Client: The target is a DUF4878 domain-containing protein from Moraxellaceae: MKLAIYLAACGLIVACSSNDTTPSSKPSTVYEQYNDKIIQGISYEEEKSYFTDAKQAEIEQKIPQYMQQMKKNREQVIQMYQSISQSVARCKKIRLLEERIDGNTAYLSYEQTDICNPGSSHLQKQSVVMHNEQGWKIHQVEIAL

My starting antibody Fv is: VH: DVQLQESGPSLVKPSQTLSLTCSVTGDVSPEQFVSWIRKFPGNRLEYMGYVQTITGYFYNPSLKSRISITRDTSKNQYYLDLNSVTTEDTATYYCANPELDYWGQGTLVTVSA VL: DIVLTQSPATLSVTPGNSVSLSCRASQSPSEYRHWYQQKSHESPRLLIKATKTLNSGIPSRFSGSGSGTDFTLSINSVETEDFGMYFCQQEHNAPATFGGGTKLEIK

Computed backbone of the complex, before any changes:
Amino acid sequence: MKLAIYLAACGLIVACSSNDTTPSSKPSTVYEQYNDKIIQGISYEEEKSYFTDAKQAEIEQKIPQYMQQMKKNREQVIQMYQSISQSVARCKKIRLLEERIDGNTAYLSYEQTDICNPGSSHLQKQSVVMHNEQGWKIHQVEIAL
Amino acid sequence: DVQLQESGPSLVKPSQTLSLTCSVTGDVSPEQFVSWIRKFPGNRLEYMGYVQTITGYFYNPSLKSRISITRDTSKNQYYLDLNSVTTEDTATYYCANPELDYWGQGTLVTVSA
Amino acid sequence: DIVLTQSPATLSVTPGNSVSLSCRASQSPSEYRHWYQQKSHESPRLLIKATKTLNSGIPSRFSGSGSGTDFTLSINSVETEDFGMYFCQQEHNAPATFGGGTKLEIK
Repeated sequence: MKLAIYLAACGLIVACSSNDTTPSSKPSTVYEQYNDKIIQGISYEEEKSYFTDAKQAEIEQKIPQYMQQMKKNREQVIQMYQSISQSVARCKKIRLLEERIDGNTAYLSYEQTDICNPGSSHLQKQSVVMHNEQGWKIHQVEIAL
Repeated sequence: DVQLQESGPSLVKPSQTLSLTCSVTGDVSPEQFVSWIRKFPGNRLEYMGYVQTITGYFYNPSLKSRISITRDTSKNQYYLDLNSVTTEDTATYYCANPELDYWGQGTLVTVSA
Repeated sequence: DIVLTQSPATLSVTPGNSVSLSCRASQSPSEYRHWYQQKSHESPRLLIKATKTLNSGIPSRFSGSGSGTDFTLSINSVETEDFGMYFCQQEHNAPATFGGGTKLEIK
């Protein structure tokens, strides 16, 4: 069983100073803050700023294709997906299982629970890779069931 | 339980875009999405990808920029586009739930001149 | 990509006998090892998830096992309804991948 959310990892790691010596600067703190912001309703530009430069570029390259496929302009595409992002995030609860920091790369593991469908008993696991690009940035998220 | 059904043309010409729809009914949660999988002649299965959100997606690198997946939440439908098809894209196309335990019946798409 | 190699390609069996189908991964898929059955003109049916967990509604004659790069689907006392294709699958590393299949046929 799996929930296959795969993010293509692509990027040049830029050497940056680590700031994981404080609770607010840890990779897990940044990732959980990102998820909290999505729940509250985050702008697309702010959401994108949590990702590595390479991931941001990848997302931007897909938007024109979505516009053609959906017959919608850029604002309509982004607004629809932002609404979906918020709805999805409000239905999940995550719990940190493991955080491993190896230089400018961090590997996080989370348990994910669906809180909107209590009749569902399935659990999910998130595997998150983060890179330090003047602060910890999300590079890859994979979900398995 | 969830039910999925693929629909679209059964014949597509080379260089065109293959476009399919997956219609979903039954018990679905707001965070649901579908995966697209295809089965080639000779029984090889290939996972194609999914889109849940603008940042929550996956496309198999084997398909590169040719694949695009979107959705219409008001209709609970998901759309697959595969651009610039060749005869090697002839396959049975399935949509499935995220856990891959509920699959549509599949639709055979033949790419031929 | 994790490559899954199934063996044998075809397995002939007399109903009532037991069989084992093998899947070998190019690197360990951890616990993310699954088995599917597909009969002619049907969609894939999930049999075993997470190496050994029987999916809802699947007969107990099916079982899964494995560790490291090798995992196995076992069918105890094959019934006539069991003939068809069997695929192993992994979802540890993206993209999810499937084995080439084993055809279970009547001997």

Where does it sit?

Consultant: Heavy CDR2 lies against a largely hydrophobic helical surface, including target Phe51, Ile59, Tyr81 and Val88. The heavy framework meets target Tyr66, Gln69 and Ile84, while heavy CDR1 reaches target Cys91 and Asp114. Numbering runs sequentially along each chain. Both the structures and the binding outcomes here are computational predictions, not measurements.

Client: What does heavy Ile54→Pro do?

Consultant: This CDR2 isoleucine nestles against target Ile59, Ile63 and Tyr81. The mutant ranks worse. Proline loses Ile63, the pose shifts, and heavy Thr55 loses its hydrogen bond to target Glu47. Proline probably reaches less far and constrains the loop.

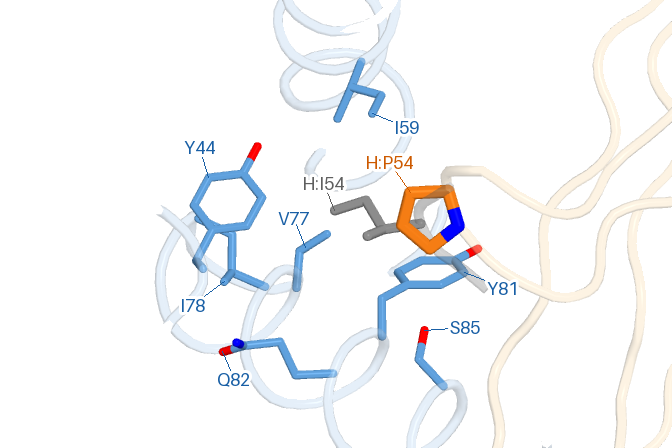
Heavy Ile54→Pro, with the old side chain gray, the new one orange, and target residues including Ile59 and Tyr81 blue. These views use one predicted model apiece and draw its polar contacts as dashes; the discussion ignores those that don't recur across predictions.

Client: And heavy Gln52→His?

Consultant: The glutamine, also in CDR2, rests on target Val88. Computed binding goes down sharply. No reliable pose emerges, so a poorly fitting ring is only a guess.

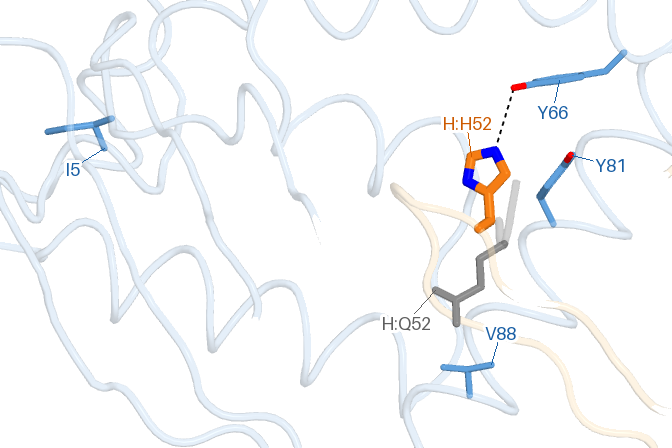
Heavy Gln52→His, with target Tyr66, Tyr81 and Val88.

Client: What about heavy Phe33→Asp?

Consultant: This CDR1 ring has no consistent target contact. The mutant ranks far worse. Aspartate finds no partner either, but the binder shifts, losing packing against target Ile63 and a hydrogen bond to target Glu47. The ring may support the binding loops.

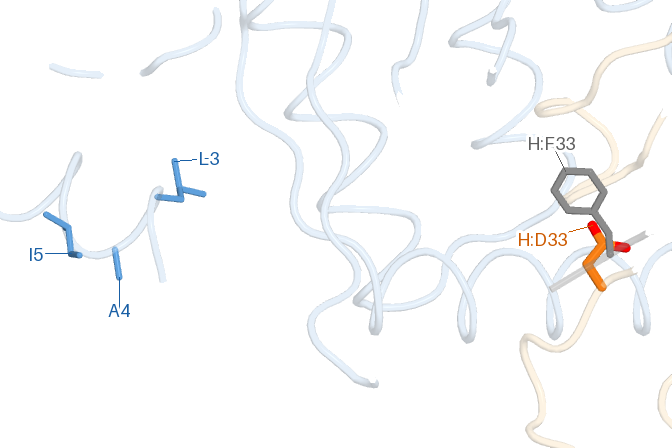
Heavy Phe33→Asp, with target Leu3, Ala4 and Ile5.

Client: How does heavy Tyr57→Trp fare?

Consultant: The CDR2 tyrosine touches target Glu58 and Ile59, hydrogen-bonding to the former. The modelled interface improves, making this the incumbent, the design that further mutations build on. Tryptophan lies against target Glu58 and Lys62 in a shifted pose. Its broader ring may cover their carbon stems well enough to offset lost hydrogen bonds.

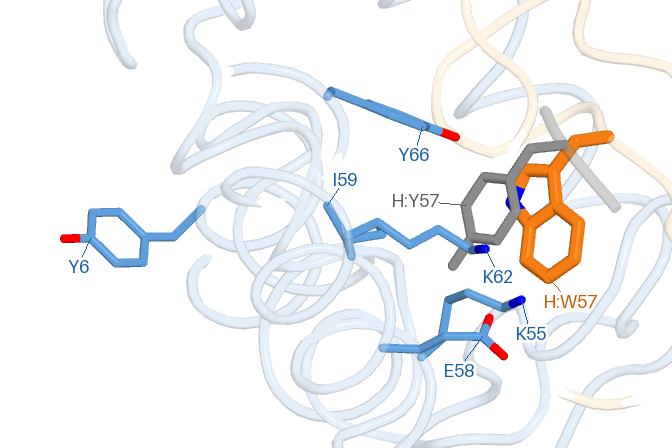
Heavy Tyr57→Trp, with target Glu58, Ile59 and Lys62.

Client: What happens with heavy Tyr50→Ile?

Consultant: In the incumbent, this CDR2 tyrosine contacts target Ile143 and Leu145 and hydrogen-bonds to the Ile143 backbone. Predicted binding is greatly reduced. The mutant cannot be placed confidently, plausibly because isoleucine lacks both the reach and the hydroxyl.

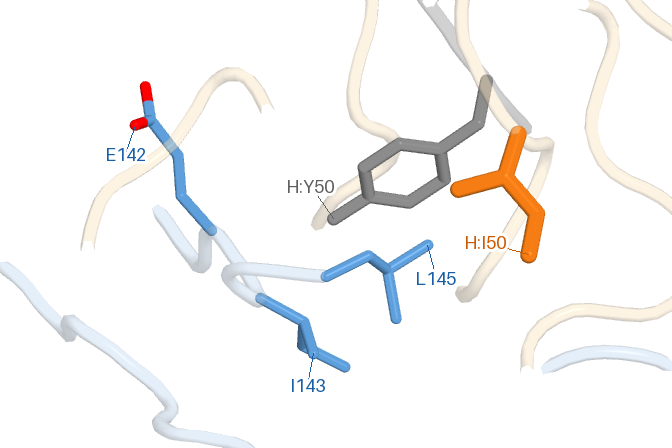
Heavy Tyr50→Ile, with target Ile143 and Leu145.

Client: And light Ala94→Tyr?

Consultant: This CDR3 alanine grazes target residues Glu142 through Leu145. The mutant ranks far worse. Tyrosine settles only against target Ala144, suggesting bulk without a suitable partner.

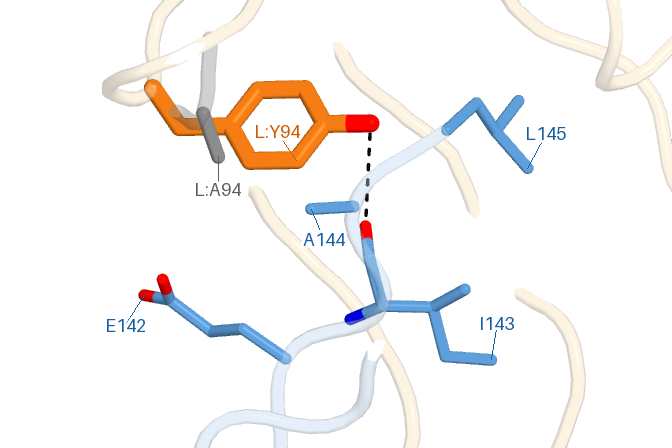
Light Ala94→Tyr, with target Glu142 through Leu145.

Client: What about heavy Gln52→Met?

Consultant: Glutamine still touches target Val88. Computed binding goes down. Methionine keeps Val88 and adds target Ile143, while heavy Tyr79 loses its packing against target Gln69. Extra hydrophobic contact apparently cannot replace the amide.

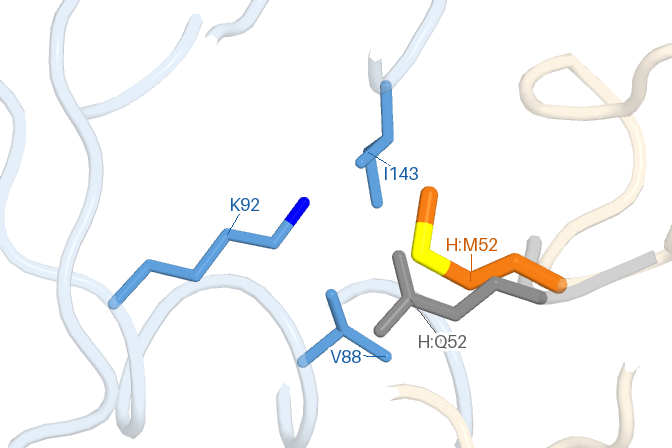
Heavy Gln52→Met, with target Val88 and Ile143.

Client: Next door, heavy Thr53→Met?

Consultant: Threonine also leans on target Val88. The modelled interface deteriorates badly. Methionine instead reaches target Tyr66, Tyr81 and Ile84, and heavy Gln52 loses Val88 too. The long side chain may pull the loop out of register.

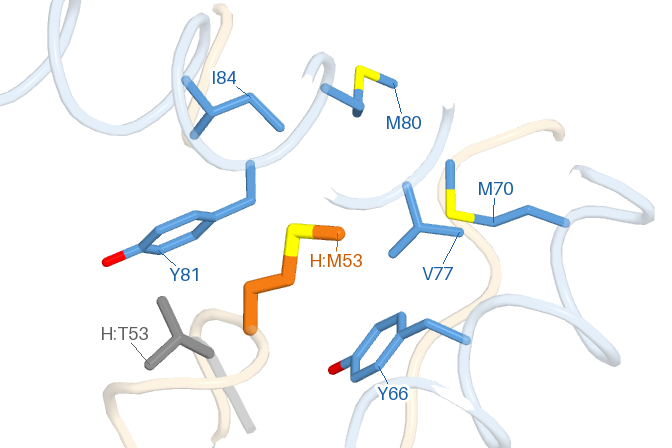
Heavy Thr53→Met, with the old binder overlaid on the new pose near target Tyr66, Tyr81 and Ile84.

Client: How about light Pro95→Met?

Consultant: This CDR3 proline just brushes target Leu145. The mutant ranks far worse, with no dependable pose. So slight a contact explains little; proline's rigidity may shape the loop.

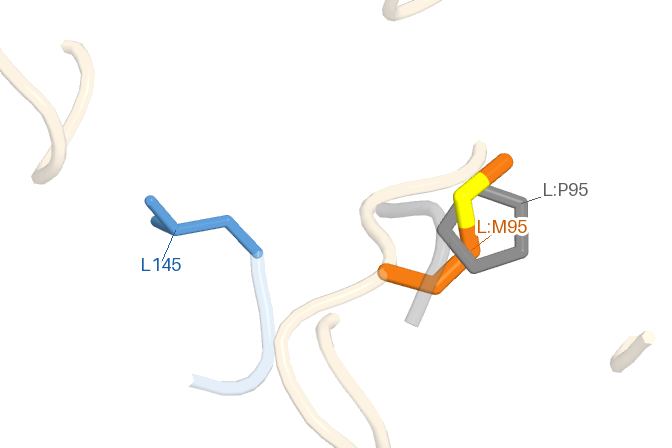
Light Pro95→Met, overlaid on the earlier pose near target Leu145.

Client: And heavy Thr55→His?

Consultant: This CDR2 threonine now touches only target Phe51. Computed binding goes up, and the mutant becomes the incumbent. Histidine keeps Phe51, lies against target Tyr34, and hydrogen-bonds to target Tyr34 and Glu47, with a backbone hydrogen bond to target Lys55. A polar ring seems suited to this aromatic and acidic corner.

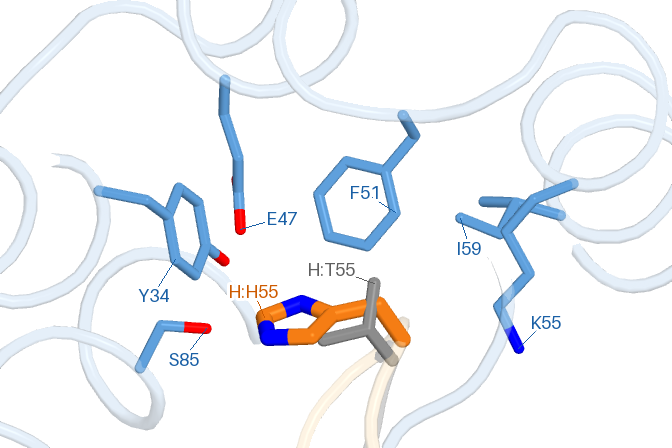
Heavy Thr55→His, with target Tyr34, Glu47, Phe51 and Lys55.

Client: What does heavy Phe58→Leu do?

Consultant: The CDR2 phenylalanine sits against target Glu142. Predicted binding is much reduced. There is no trustworthy pose to interpret, though the flat ring may provide support that leucine cannot.

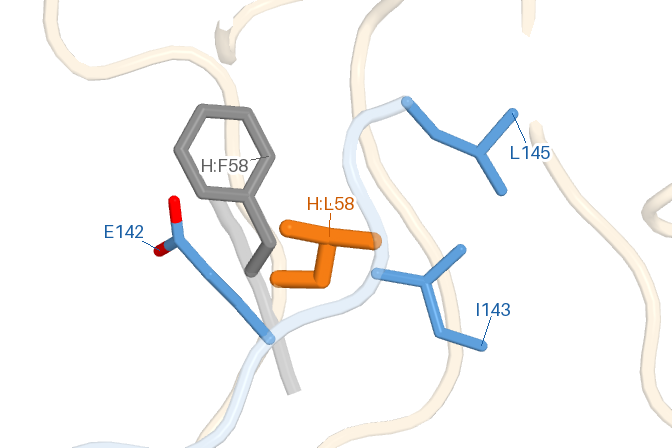
Heavy Phe58→Leu, overlaid on the earlier pose near target Glu142, Ile143 and Leu145.

Client: What about light Tyr32→Lys?

Consultant: This CDR1 tyrosine contacts target Lys125. The mutant ranks far worse. The new lysine holds no stable contact, and heavy CDR1 rearranges its own. Swapping a ring for a positive charge near another lysine is probably unfavorable.

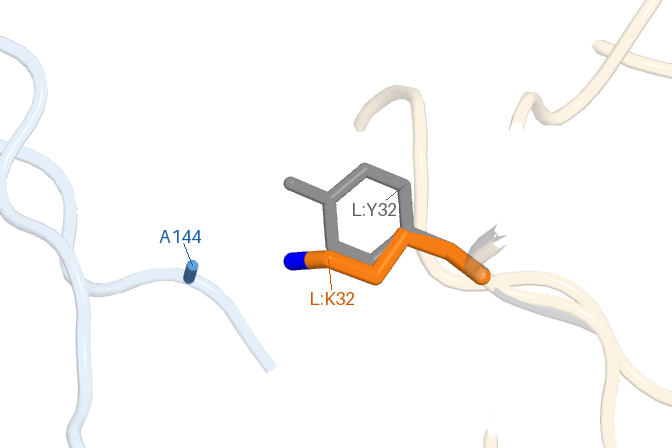
Light Tyr32→Lys, with the old binder overlaid on the new pose near target Ala144.

Client: And heavy Gln52→Leu?

Consultant: Glutamine's partner remains target Val88. Computed binding goes down steeply. Leucine keeps that contact, but heavy Arg71 and Thr73 leave target Met80. Taken with histidine and methionine, this suggests the position needs both flexibility and polarity.

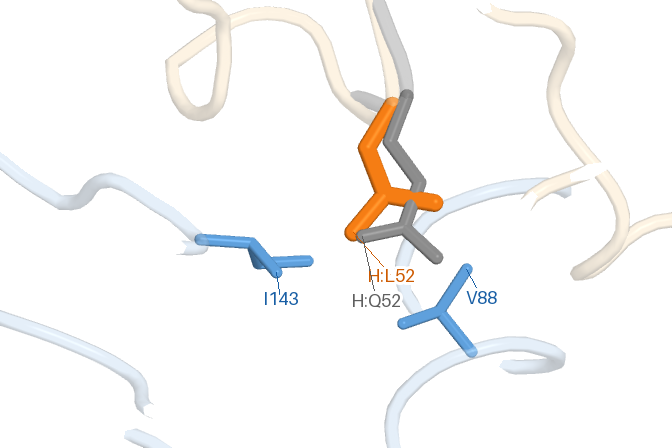
Heavy Gln52→Leu, with target Val88 and Ile143.

Client: How do heavy Gly56→Thr and light Ala94→Arg fare together?

Consultant: The CDR2 glycine skims target Val141, and the alanine now meets target Ala144. Predicted binding is improved, and both mutations join the incumbent. Threonine contacts target Val141 and Ile143, arginine forms a salt bridge with target Glu142, and heavy Ser29 gains a hydrogen bond to target Asp114. Threonine may fill a gap, and arginine offers a charge that tyrosine lacks, but neither can be credited alone.

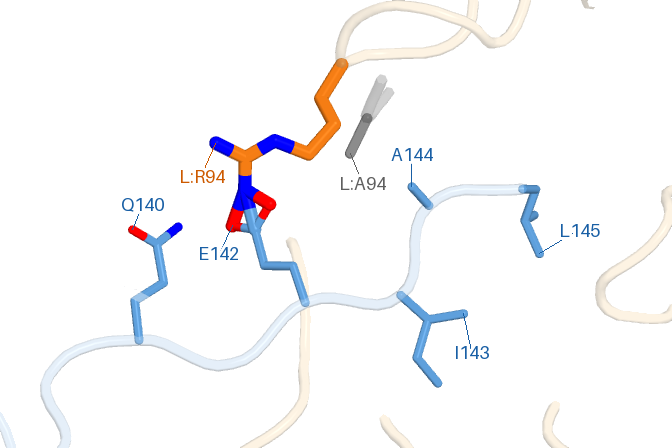
Light Ala94→Arg, with target Glu142 and Ala144.

Client: What about heavy Thr53→Leu?

Consultant: Threonine still rests on target Val88. Predicted binding is essentially unchanged, so the incumbent stays. Leucine moves to target Ile84 and Ser85; heavy Gln52 loses Val88, but heavy Pro30 picks it up. These trades may balance, unlike those of the longer methionine in an earlier background.

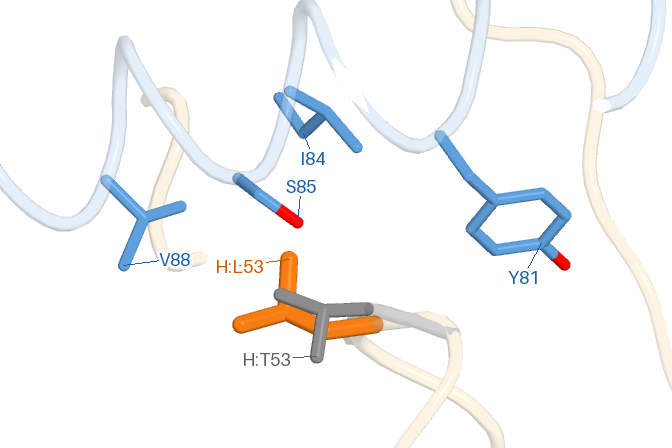
Heavy Thr53→Leu, with target Ile84, Ser85 and Val88.

Client: Which design is best overall?

Consultant: The one combining heavy Thr55→His, Gly56→Thr and Tyr57→Trp with light Ala94→Arg. It ranks far better than the start, and its interface is confidently predicted: VH: DVQLQESGPSLVKPSQTLSLTCSVTGDVSPEQFVSWIRKFPGNRLEYMGYVQTIHTWFYNPSLKSRISITRDTSKNQYYLDLNSVTTEDTATYYCANPELDYWGQGTLVTVSA VL: DIVLTQSPATLSVTPGNSVSLSCRASQSPSEYRHWYQQKSHESPRLLIKATKTLNSGIPSRFSGSGSGTDFTLSINSVETEDFGMYFCQQEHNRPATFGGGTKLEIK

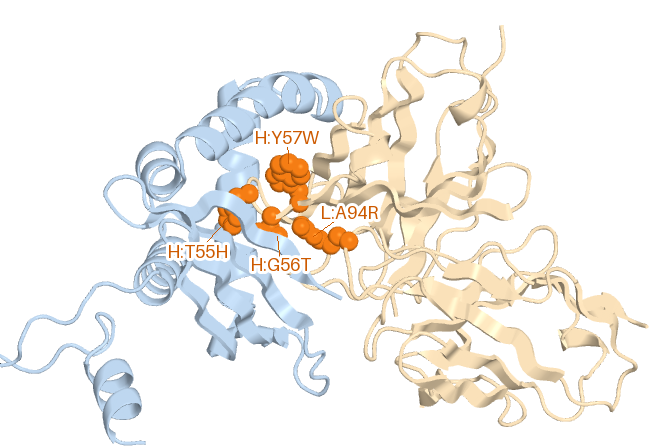
The final complex, with the target pale blue, the binder pale orange, and side chains that differ from the start as orange spheres.

Client: So what does this target want from a binder?

Consultant: The predictions favor an interface centered on heavy CDR2: hydrophobic Ile54 against target Ile59 and Tyr81, a polar ring at heavy 55 beside target Tyr34 and Phe51, and a broad aromatic at heavy 57 across target Glu58 and Lys62. At target Val88, they favor heavy Gln52 over every replacement tried, while heavy 53 accepts threonine or leucine.

Along the target strand, they favor heavy Tyr50 hydrogen-bonding to the target Ile143 backbone and, as a pair, a small branched residue at heavy 56 with a positive charge at light 94 facing target Glu142. The heavy framework adds contacts around target Gln69 and Tyr81, though no mutation tests them directly.

The predictions disfavor proline at heavy 54, methionine at heavy 53 and tyrosine at light 94. They also favor keeping the rings of heavy Phe33 and Phe58 and light Tyr32 and Pro95, even where direct contact is sparse.